# Fitting a nanobody to holo-[acyl-carrier-protein] synthase

The nanobody covered a surface of holo-[acyl-carrier-protein] synthase from a Chloroflexota bacterium where a largely nonpolar helix lies beside β-strands and their connecting loops. All structures and binding outcomes here were computed predictions, and none was measured.

Target sequence: MLRDPSYQHELPALGVDIVRVERIAGVLQRHPTRFEARVLTDAERSYVRARPENMAGRWAAKEAVSKVLGLGVRGIGWREIEIERLSTGQPMVRLHGNAALRAVQLGIAAIAVSITHEREYAVAVAFGQRTAIEA

Starting nanobody: QVQLVESGGGLVQAGGSLRLSCAASGYTISTYNLGWYRQAPGKERELVAGISDDDDYKYYADSVKGRFTISRDNAKNTVYLQMNSLKPEDTAVYYCAAIKQGYRLNLYWGQGTQVTVSS

Predicted structure:
Amino acid sequence: MLRDPSYQHELPALGVDIVRVERIAGVLQRHPTRFEARVLTDAERSYVRARPENMAGRWAAKEAVSKVLGLGVRGIGWREIEIERLSTGQPMVRLHGNAALRAVQLGIAAIAVSITHEREYAVAVAFGQRTAIEA
Amino acid sequence: QVQLVESGGGLVQAGGSLRLSCAASGYTISTYNLGWYRQAPGKERELVAGISDDDDYKYYADSVKGRFTISRDNAKNTVYLQMNSLKPEDTAVYYCAAIKQGYRLNLYWGQGTQVTVSS
Repeated sequence: MLRDPSYQHELPALGVDIVRVERIAGVLQRHPTRFEARVLTDAERSYVRARPENMAGRWAAKEAVSKVLGLGVRGIGWREIEIERLSTGQPMVRLHGNAALRAVQLGIAAIAVSITHEREYAVAVAFGQRTAIEA
Repeated sequence: QVQLVESGGGLVQAGGSLRLSCAASGYTISTYNLGWYRQAPGKERELVAGISDDDDYKYYADSVKGRFTISRDNAKNTVYLQMNSLKPEDTAVYYCAAIKQGYRLNLYWGQGTQVTVSS
């Protein structure tokens, strides 16, 4: 008895990403407004304020969440995966548009994220909480 | 309480067209992401078309791209799926879904409407 294709639907959906802050700083230098505008909501831009370490954290978080939602999903923009900062400083995931619809298709009711960074790296982990899809 | 009622399903010949409607009550759809899902016998429910709460993004499954169009009329609190060039493979129960934004996704489904495409 090897693997059963349905077994994968019982496990939590996880995503992880690591990114070099230096790489993000380079992208921001080459594309100072275009990169942020394509990736961040207006609320996220107010937090990030073009600081490379903050941007690296958001990028890593969005990448980790995108892995929870599955690679290759068309029609989902990076702005549809919003990493909101609560008053406590805690990051929270808010899904918009087709990202939200994709999560429902996969049976994911919520996504938690944790972000940390040092001077050189940002790391984010995302965890999708599954629930029954059928109403 | 949020309620969604689908209509417009039926029996249609291959190559024909149908327009599905989903009327919402108990909330204003302009603040929700909206989707059409379908479920054929023996298959899992799949997202067919989606439209973001600000209409900036529309999604279509590869199997329906170019043939189906999602739209909404906020004044009528209704979302539509125009289905053209229908194929027997499109036969399914079609469900409207509304998704409230938040840290948890609150999903509201309609009852479904049957679409049957005969060859």

Residues are numbered sequentially along each chain, not by an antibody scheme. At the start, the target helix bearing A100, L101, V104 and Q105 met the binder's framework residues Y37 and L47 and part of CDR3. That loop also reached the target's strand residues M92 and A109, while CDR1 and CDR2 lay near the target's G97 and N98.

## 1. Y59->F

The first swap removed the hydroxyl from the binder's Y59, a CDR2 residue resting against the target's R74 and N98. The modelled interface deteriorated. The mutant could not be placed reliably, so its contacts are unknown, but the hydroxyl may have suited these polar neighbors.

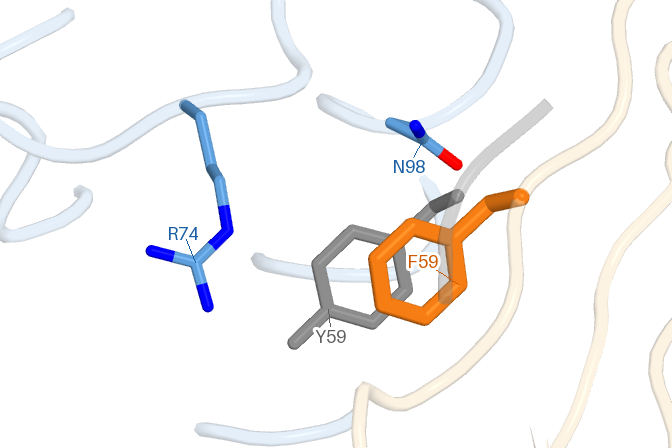
Y59->F near target R74 and N98, with the old side chain gray, the new one orange and target residues blue. Only one of the repeated predictions is pictured each time, with dashes for its possible hydrogen bonds; a bond that most other predictions lack is treated as absent in the text.

## 2. Y103->G

In the binder's CDR3, Y103 hydrogen-bonded to the target's E84 and lay against both E84 and M92. The swap to glycine was disfavored by the calculation. No dependable pose emerged; in this background, the loop probably gained nothing to replace the ring's contacts.

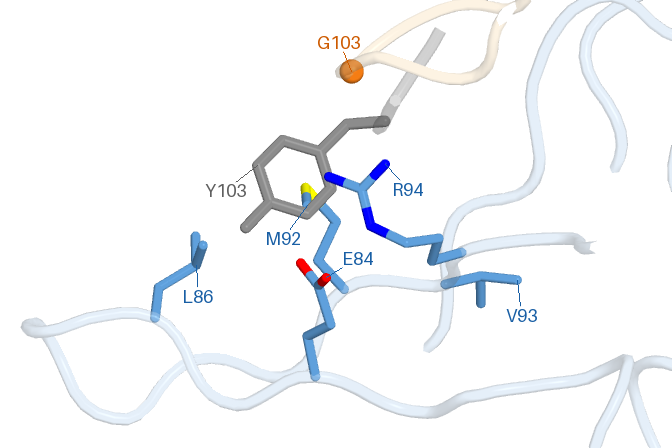
Y103->G with target E84, M92 and R94.

## 3. S52->T

The binder's S52, in CDR2, only grazed the target's E80 and G97. With threonine there, the mutant scored below the starting design. Its placement was uncertain, though the extra methyl group may have been awkward so near the target's loop.

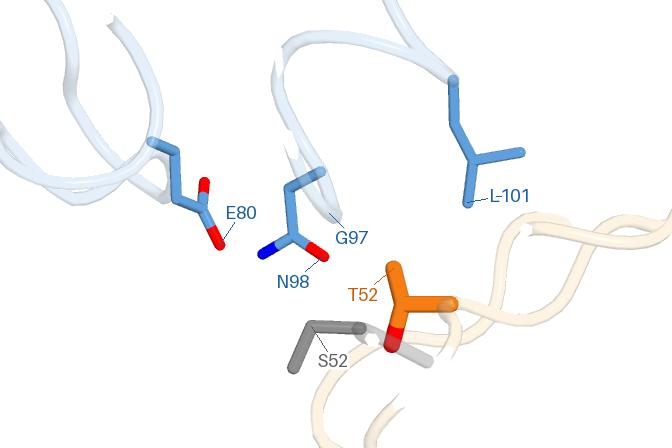
S52->T with target E80, G97 and N98.

## 4. I99->M and R104->F

Both swaps fell in the binder's CDR3, where I99 sat against the target's A100, L101 and V104, and R104 hydrogen-bonded to the target's Q129. The modelled interface deteriorated sharply, leaving no trustworthy pose. A flexible methionine might fit the helix less snugly, and phenylalanine cannot make arginine's hydrogen bond, but the two effects could not be separated.

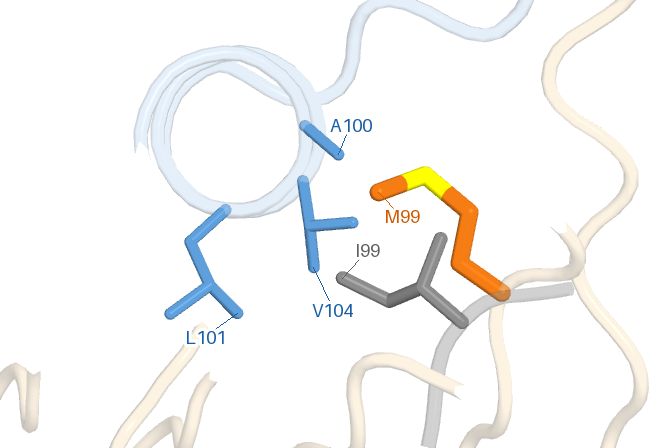
I99->M with target A100, L101 and V104.

## 5. S52->A

This swap took the hydroxyl off the binder's S52, which lightly brushed the target's E80 and G97. The mutant scored far below the starting design and had no reliable pose. Serine's slight contacts do not explain so large a loss. Since both adding and removing a group hurt, its size and polarity may both have mattered.

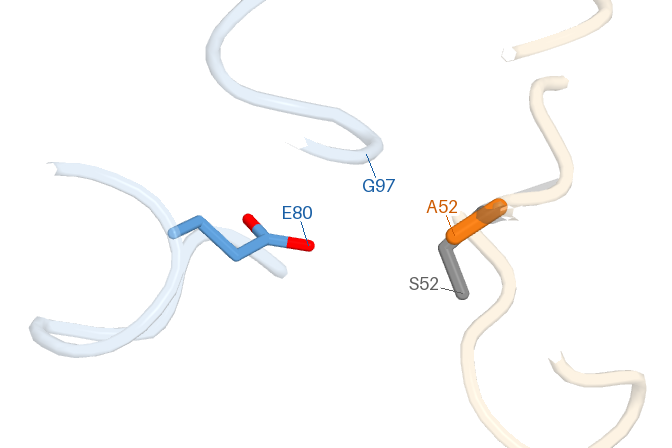
S52->A with target E80 and G97, the mutant laid onto the earlier design's pose.

## 6. G35->P and S52->Y

The binder's G35, in CDR1, was marginally in contact with the target's L101, as S52 was with E80 and G97. The calculation disfavored the pair and could not settle on a binding position. Proline restricts the backbone and tyrosine needs much more room than serine, so either could have disturbed the fit.

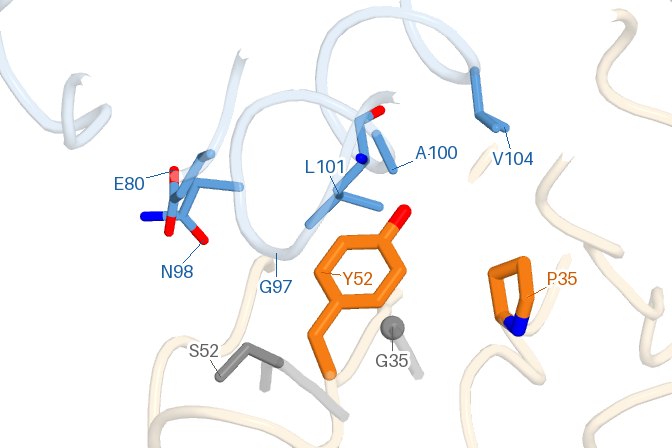
G35->P and S52->Y with target E80, G97, L101 and V104.

## 7. N33->I and Y103->G

The binder's N33, in CDR1, touched the target's G97 and hydrogen-bonded to its backbone, while Y103 engaged the target's E84 and M92. This mutant scored about level with the starting design, which was retained.

I33 settled against the target's A100 and L101, and G103 skimmed V93, R94, A109 and A110. The binder's Y37 and L47 lost contacts with L101. Because Y103->G alone had been disfavored, isoleucine apparently compensated, perhaps through its nonpolar contact with the helix.

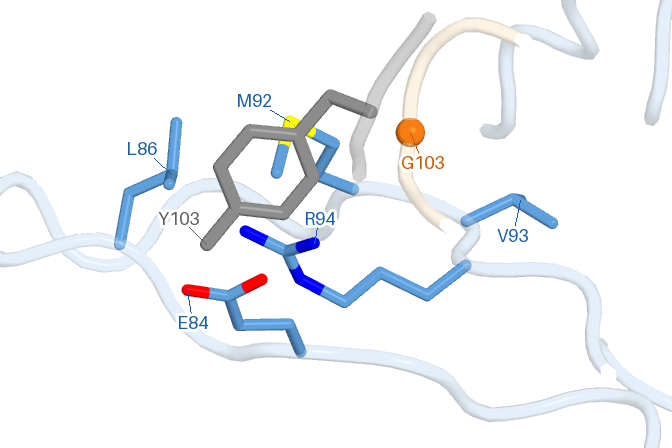
Y103->G with target E84, M92, V93 and R94.

## 8. Y57->H and G102->E

In CDR2, the binder's Y57 leaned on the target's E80; in CDR3, G102 scarcely reached the target's V93 and R94. The modelled interface improved, and this mutant became the best design so far.

E102 lay along the target's R94 and formed a salt bridge with it, whereas H57 had no persistent partner. The binder's D53 gained a hydrogen bond to the target's H96, and Y103 lost its bond to E84. Placing a side chain against R94 plausibly helped, although neither swap was tested alone.

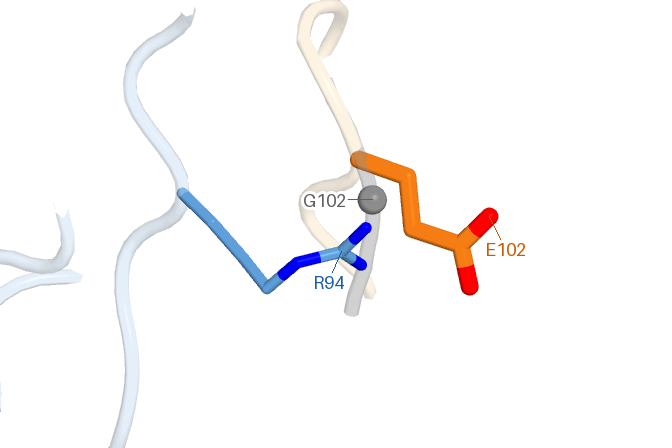
G102->E with target R94.

## 9. Y103->G

In the design carrying H57 and E102, the binder's Y103 rested only on the target's M92. The swap to glycine was favored by the calculation and was carried forward.

G103 made backbone-to-backbone hydrogen bonds with the target's V93 and I111, and the binder's E102 took up contact with M92. Removing the ring probably let CDR3 draw close to the strands. The same swap had hurt in mutant 2, when tyrosine still had a bond to E84 to lose, so its value depended on the surrounding design.

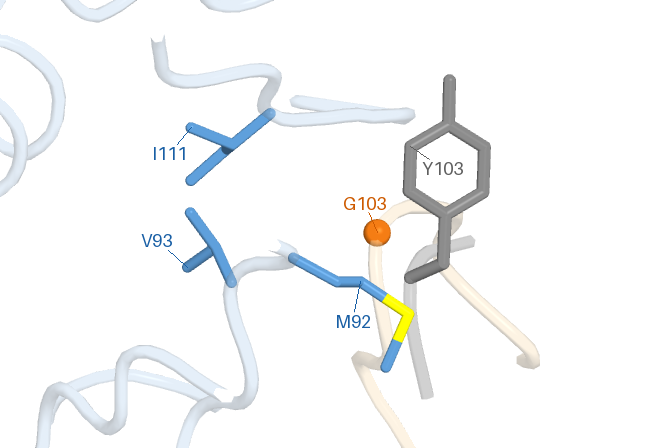
Y103->G with target M92, V93 and I111.

## 10. N33->G and L105->I

By now the binder's N33 hydrogen-bonded to the target backbone at L95 and G97 and touched H96 and A100. In CDR3, L105 contacted the target's V104 and A109 and shared a backbone hydrogen bond with A109. The mutant scored below the best design so far.

The pose shifted and G33 had no lasting contact. I105 held on to A109 but no longer reached V104, and the binder's Y37 and L47 lost their contacts with L101. Either emptying position 33 or reshaping position 105 could have loosened the fit against the helix.

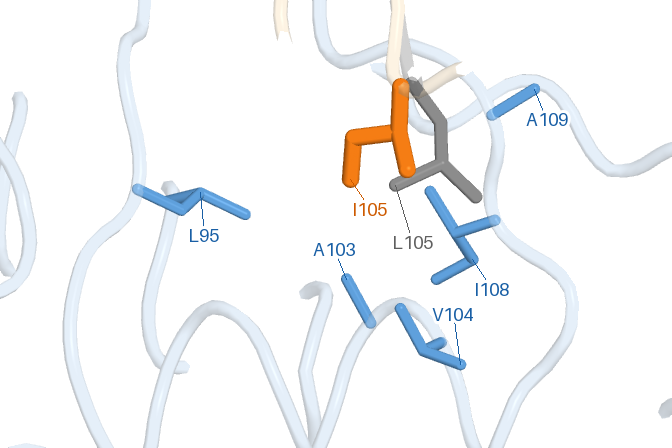
L105->I with target V104, I108 and A109.

## 11. L34->R and S52->Y

The binder's L34, in CDR1, just brushed the target's L101, and S52 was in faint contact with the target's H96 and G97. The calculation strongly disfavored the mutant, whose pose remained unresolved. Position 34 usually points into a nanobody's core, where a charge would be costly, and tyrosine may have crowded the target's loop.

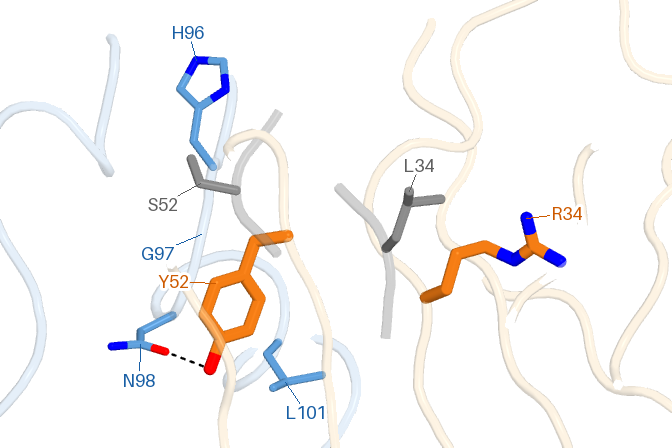
L34->R and S52->Y with target H96, G97 and L101.

## 12. S52->T

Threonine alone replaced the binder's S52, still at the fringe of the target's H96 and G97. The modelled interface deteriorated greatly. With no credible pose to inspect, the cause was unclear, but the result echoed mutant 3 and suggested a poor tolerance for branching here.

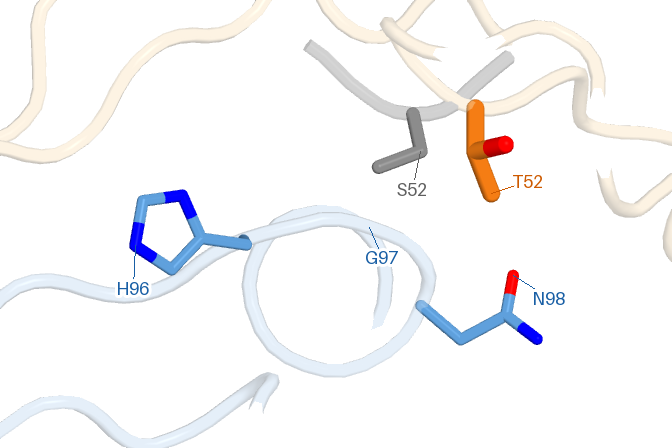
S52->T with target H96, G97 and N98.

## 13. E102->V

The binder's E102 lay against the target's M92 and R94 and formed a salt bridge with R94. Swapping it for valine left the modelled interface about as good as before, and glutamate was kept. V102 still touched R94, although the salt bridge and the M92 contact were gone. Covering the arginine may therefore have counted for more than pairing with its charge.

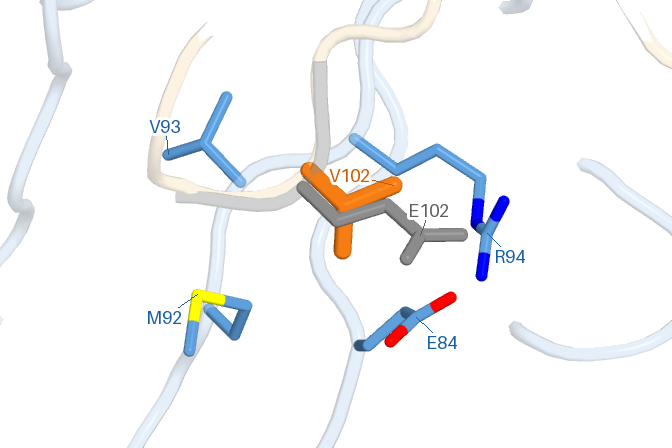
E102->V with target M92, V93 and R94.

## 14. N33->V and Q101->F

The binder's N33 bonded to the target backbone at L95 and G97 and touched H96 and A100. In CDR3, Q101 lay on the target's L95 and made a backbone-to-backbone hydrogen bond with it. The mutant scored above the best design so far and replaced it.

F101 kept that bond and nestled among the target's L95, A103, A110 and I111, while V33 rested on A100. The pose shifted: the binder's Y37 moved to the target's I133, and L47 from L101 to V104. Filling the nonpolar pocket between helix and strands is a likely explanation, but valine may share the credit.

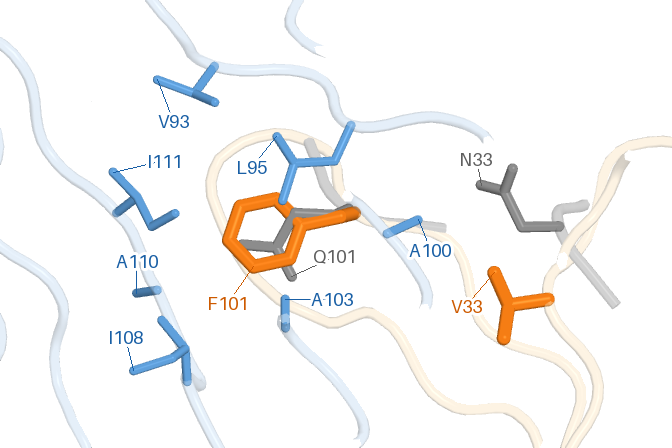
N33->V and Q101->F with target L95, A100, A103, A110 and I111.

## 15. S52->T and K58->T

In the shifted pose, the binder's S52 sat against the target's G97 and L101, and its CDR2 neighbor K58 only grazed L101. This pair was disfavored by the calculation.

T52 added contact with the target's N98, and T58 remained peripheral. However, the binder's V33 lost A100, Y37 lost I133 and L105 lost I108. Given its earlier results, threonine at 52 may have nudged the binder off these contacts, though K58->T could have contributed.

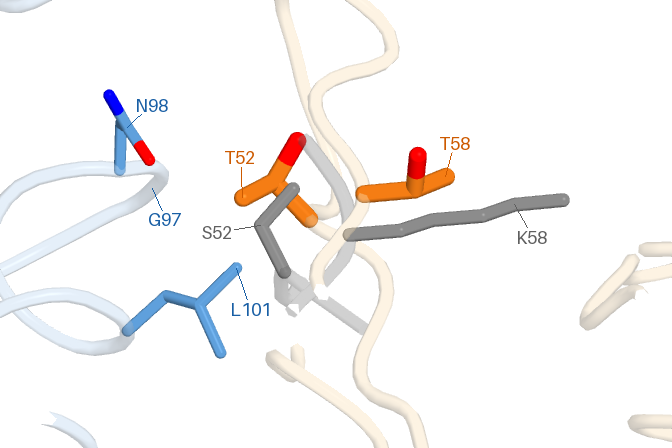
S52->T and K58->T with target G97, N98 and L101.

## 16. S52->T and D54->T

The binder's S52 contacted the target's G97 and L101, while D54, also in CDR2, sat near the like-charged E80 of the target. The modelled interface deteriorated, so neither swap was kept.

T54 removed the clash of charges and lightly touched the target's E80, H96 and G97, while T52 traded L101 for N98. The binder's V33 lost A100, Y37 lost I133 and L47 lost V104. Any electrostatic relief may have been masked by threonine at 52.

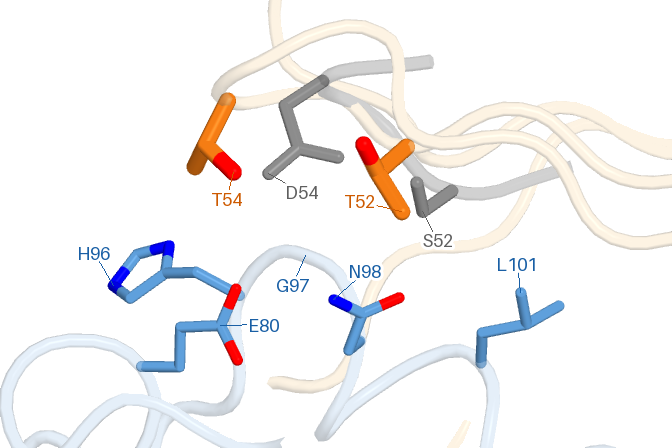
S52->T and D54->T with target E80, H96, G97 and N98.

## The final design and what the target wants

The best design overall was mutant 14, carrying N33->V, Y57->H, Q101->F, G102->E and Y103->G. It scored far above the start, with a confidently predicted interface.

Final nanobody: QVQLVESGGGLVQAGGSLRLSCAASGYTISTYVLGWYRQAPGKERELVAGISDDDDHKYYADSVKGRFTISRDNAKNTVYLQMNSLKPEDTAVYYCAAIKFEGRLNLYWGQGTQVTVSS

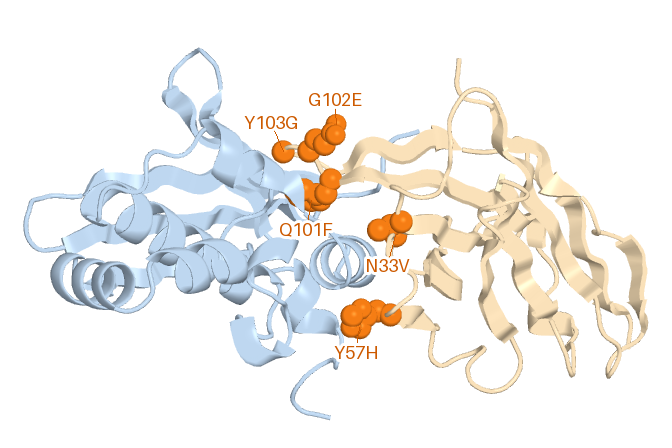
The whole final complex, with the target pale blue, the binder pale orange and side chains that differ from the start as orange spheres.

The predictions favored a CDR3 whose backbone pairs with the target's, through binder F101 to L95, G103 to V93 and I111, and L105 to A109. Glycine at 103 was preferred only after the swaps at 57 and 102. The best model placed an aromatic ring at binder position 101 in the nonpolar pocket, and either glutamate or valine at 102 served against the target's R94.

On the target's helix, the favored arrangement was largely nonpolar, with binder V33 on A100, I99 and L47 on V104, and Y59 on L101 and Q105. Binder Y37 and W109 covered the target's I133.

The calculations argued for keeping serine at binder position 52, since every mutant that replaced it lost ground, and for keeping the hydroxyl of Y59. Proline at 35, arginine at 34, glycine at 33 and the swaps at 99, 104 and 105 also call for caution, although each was disfavored only as part of a pair.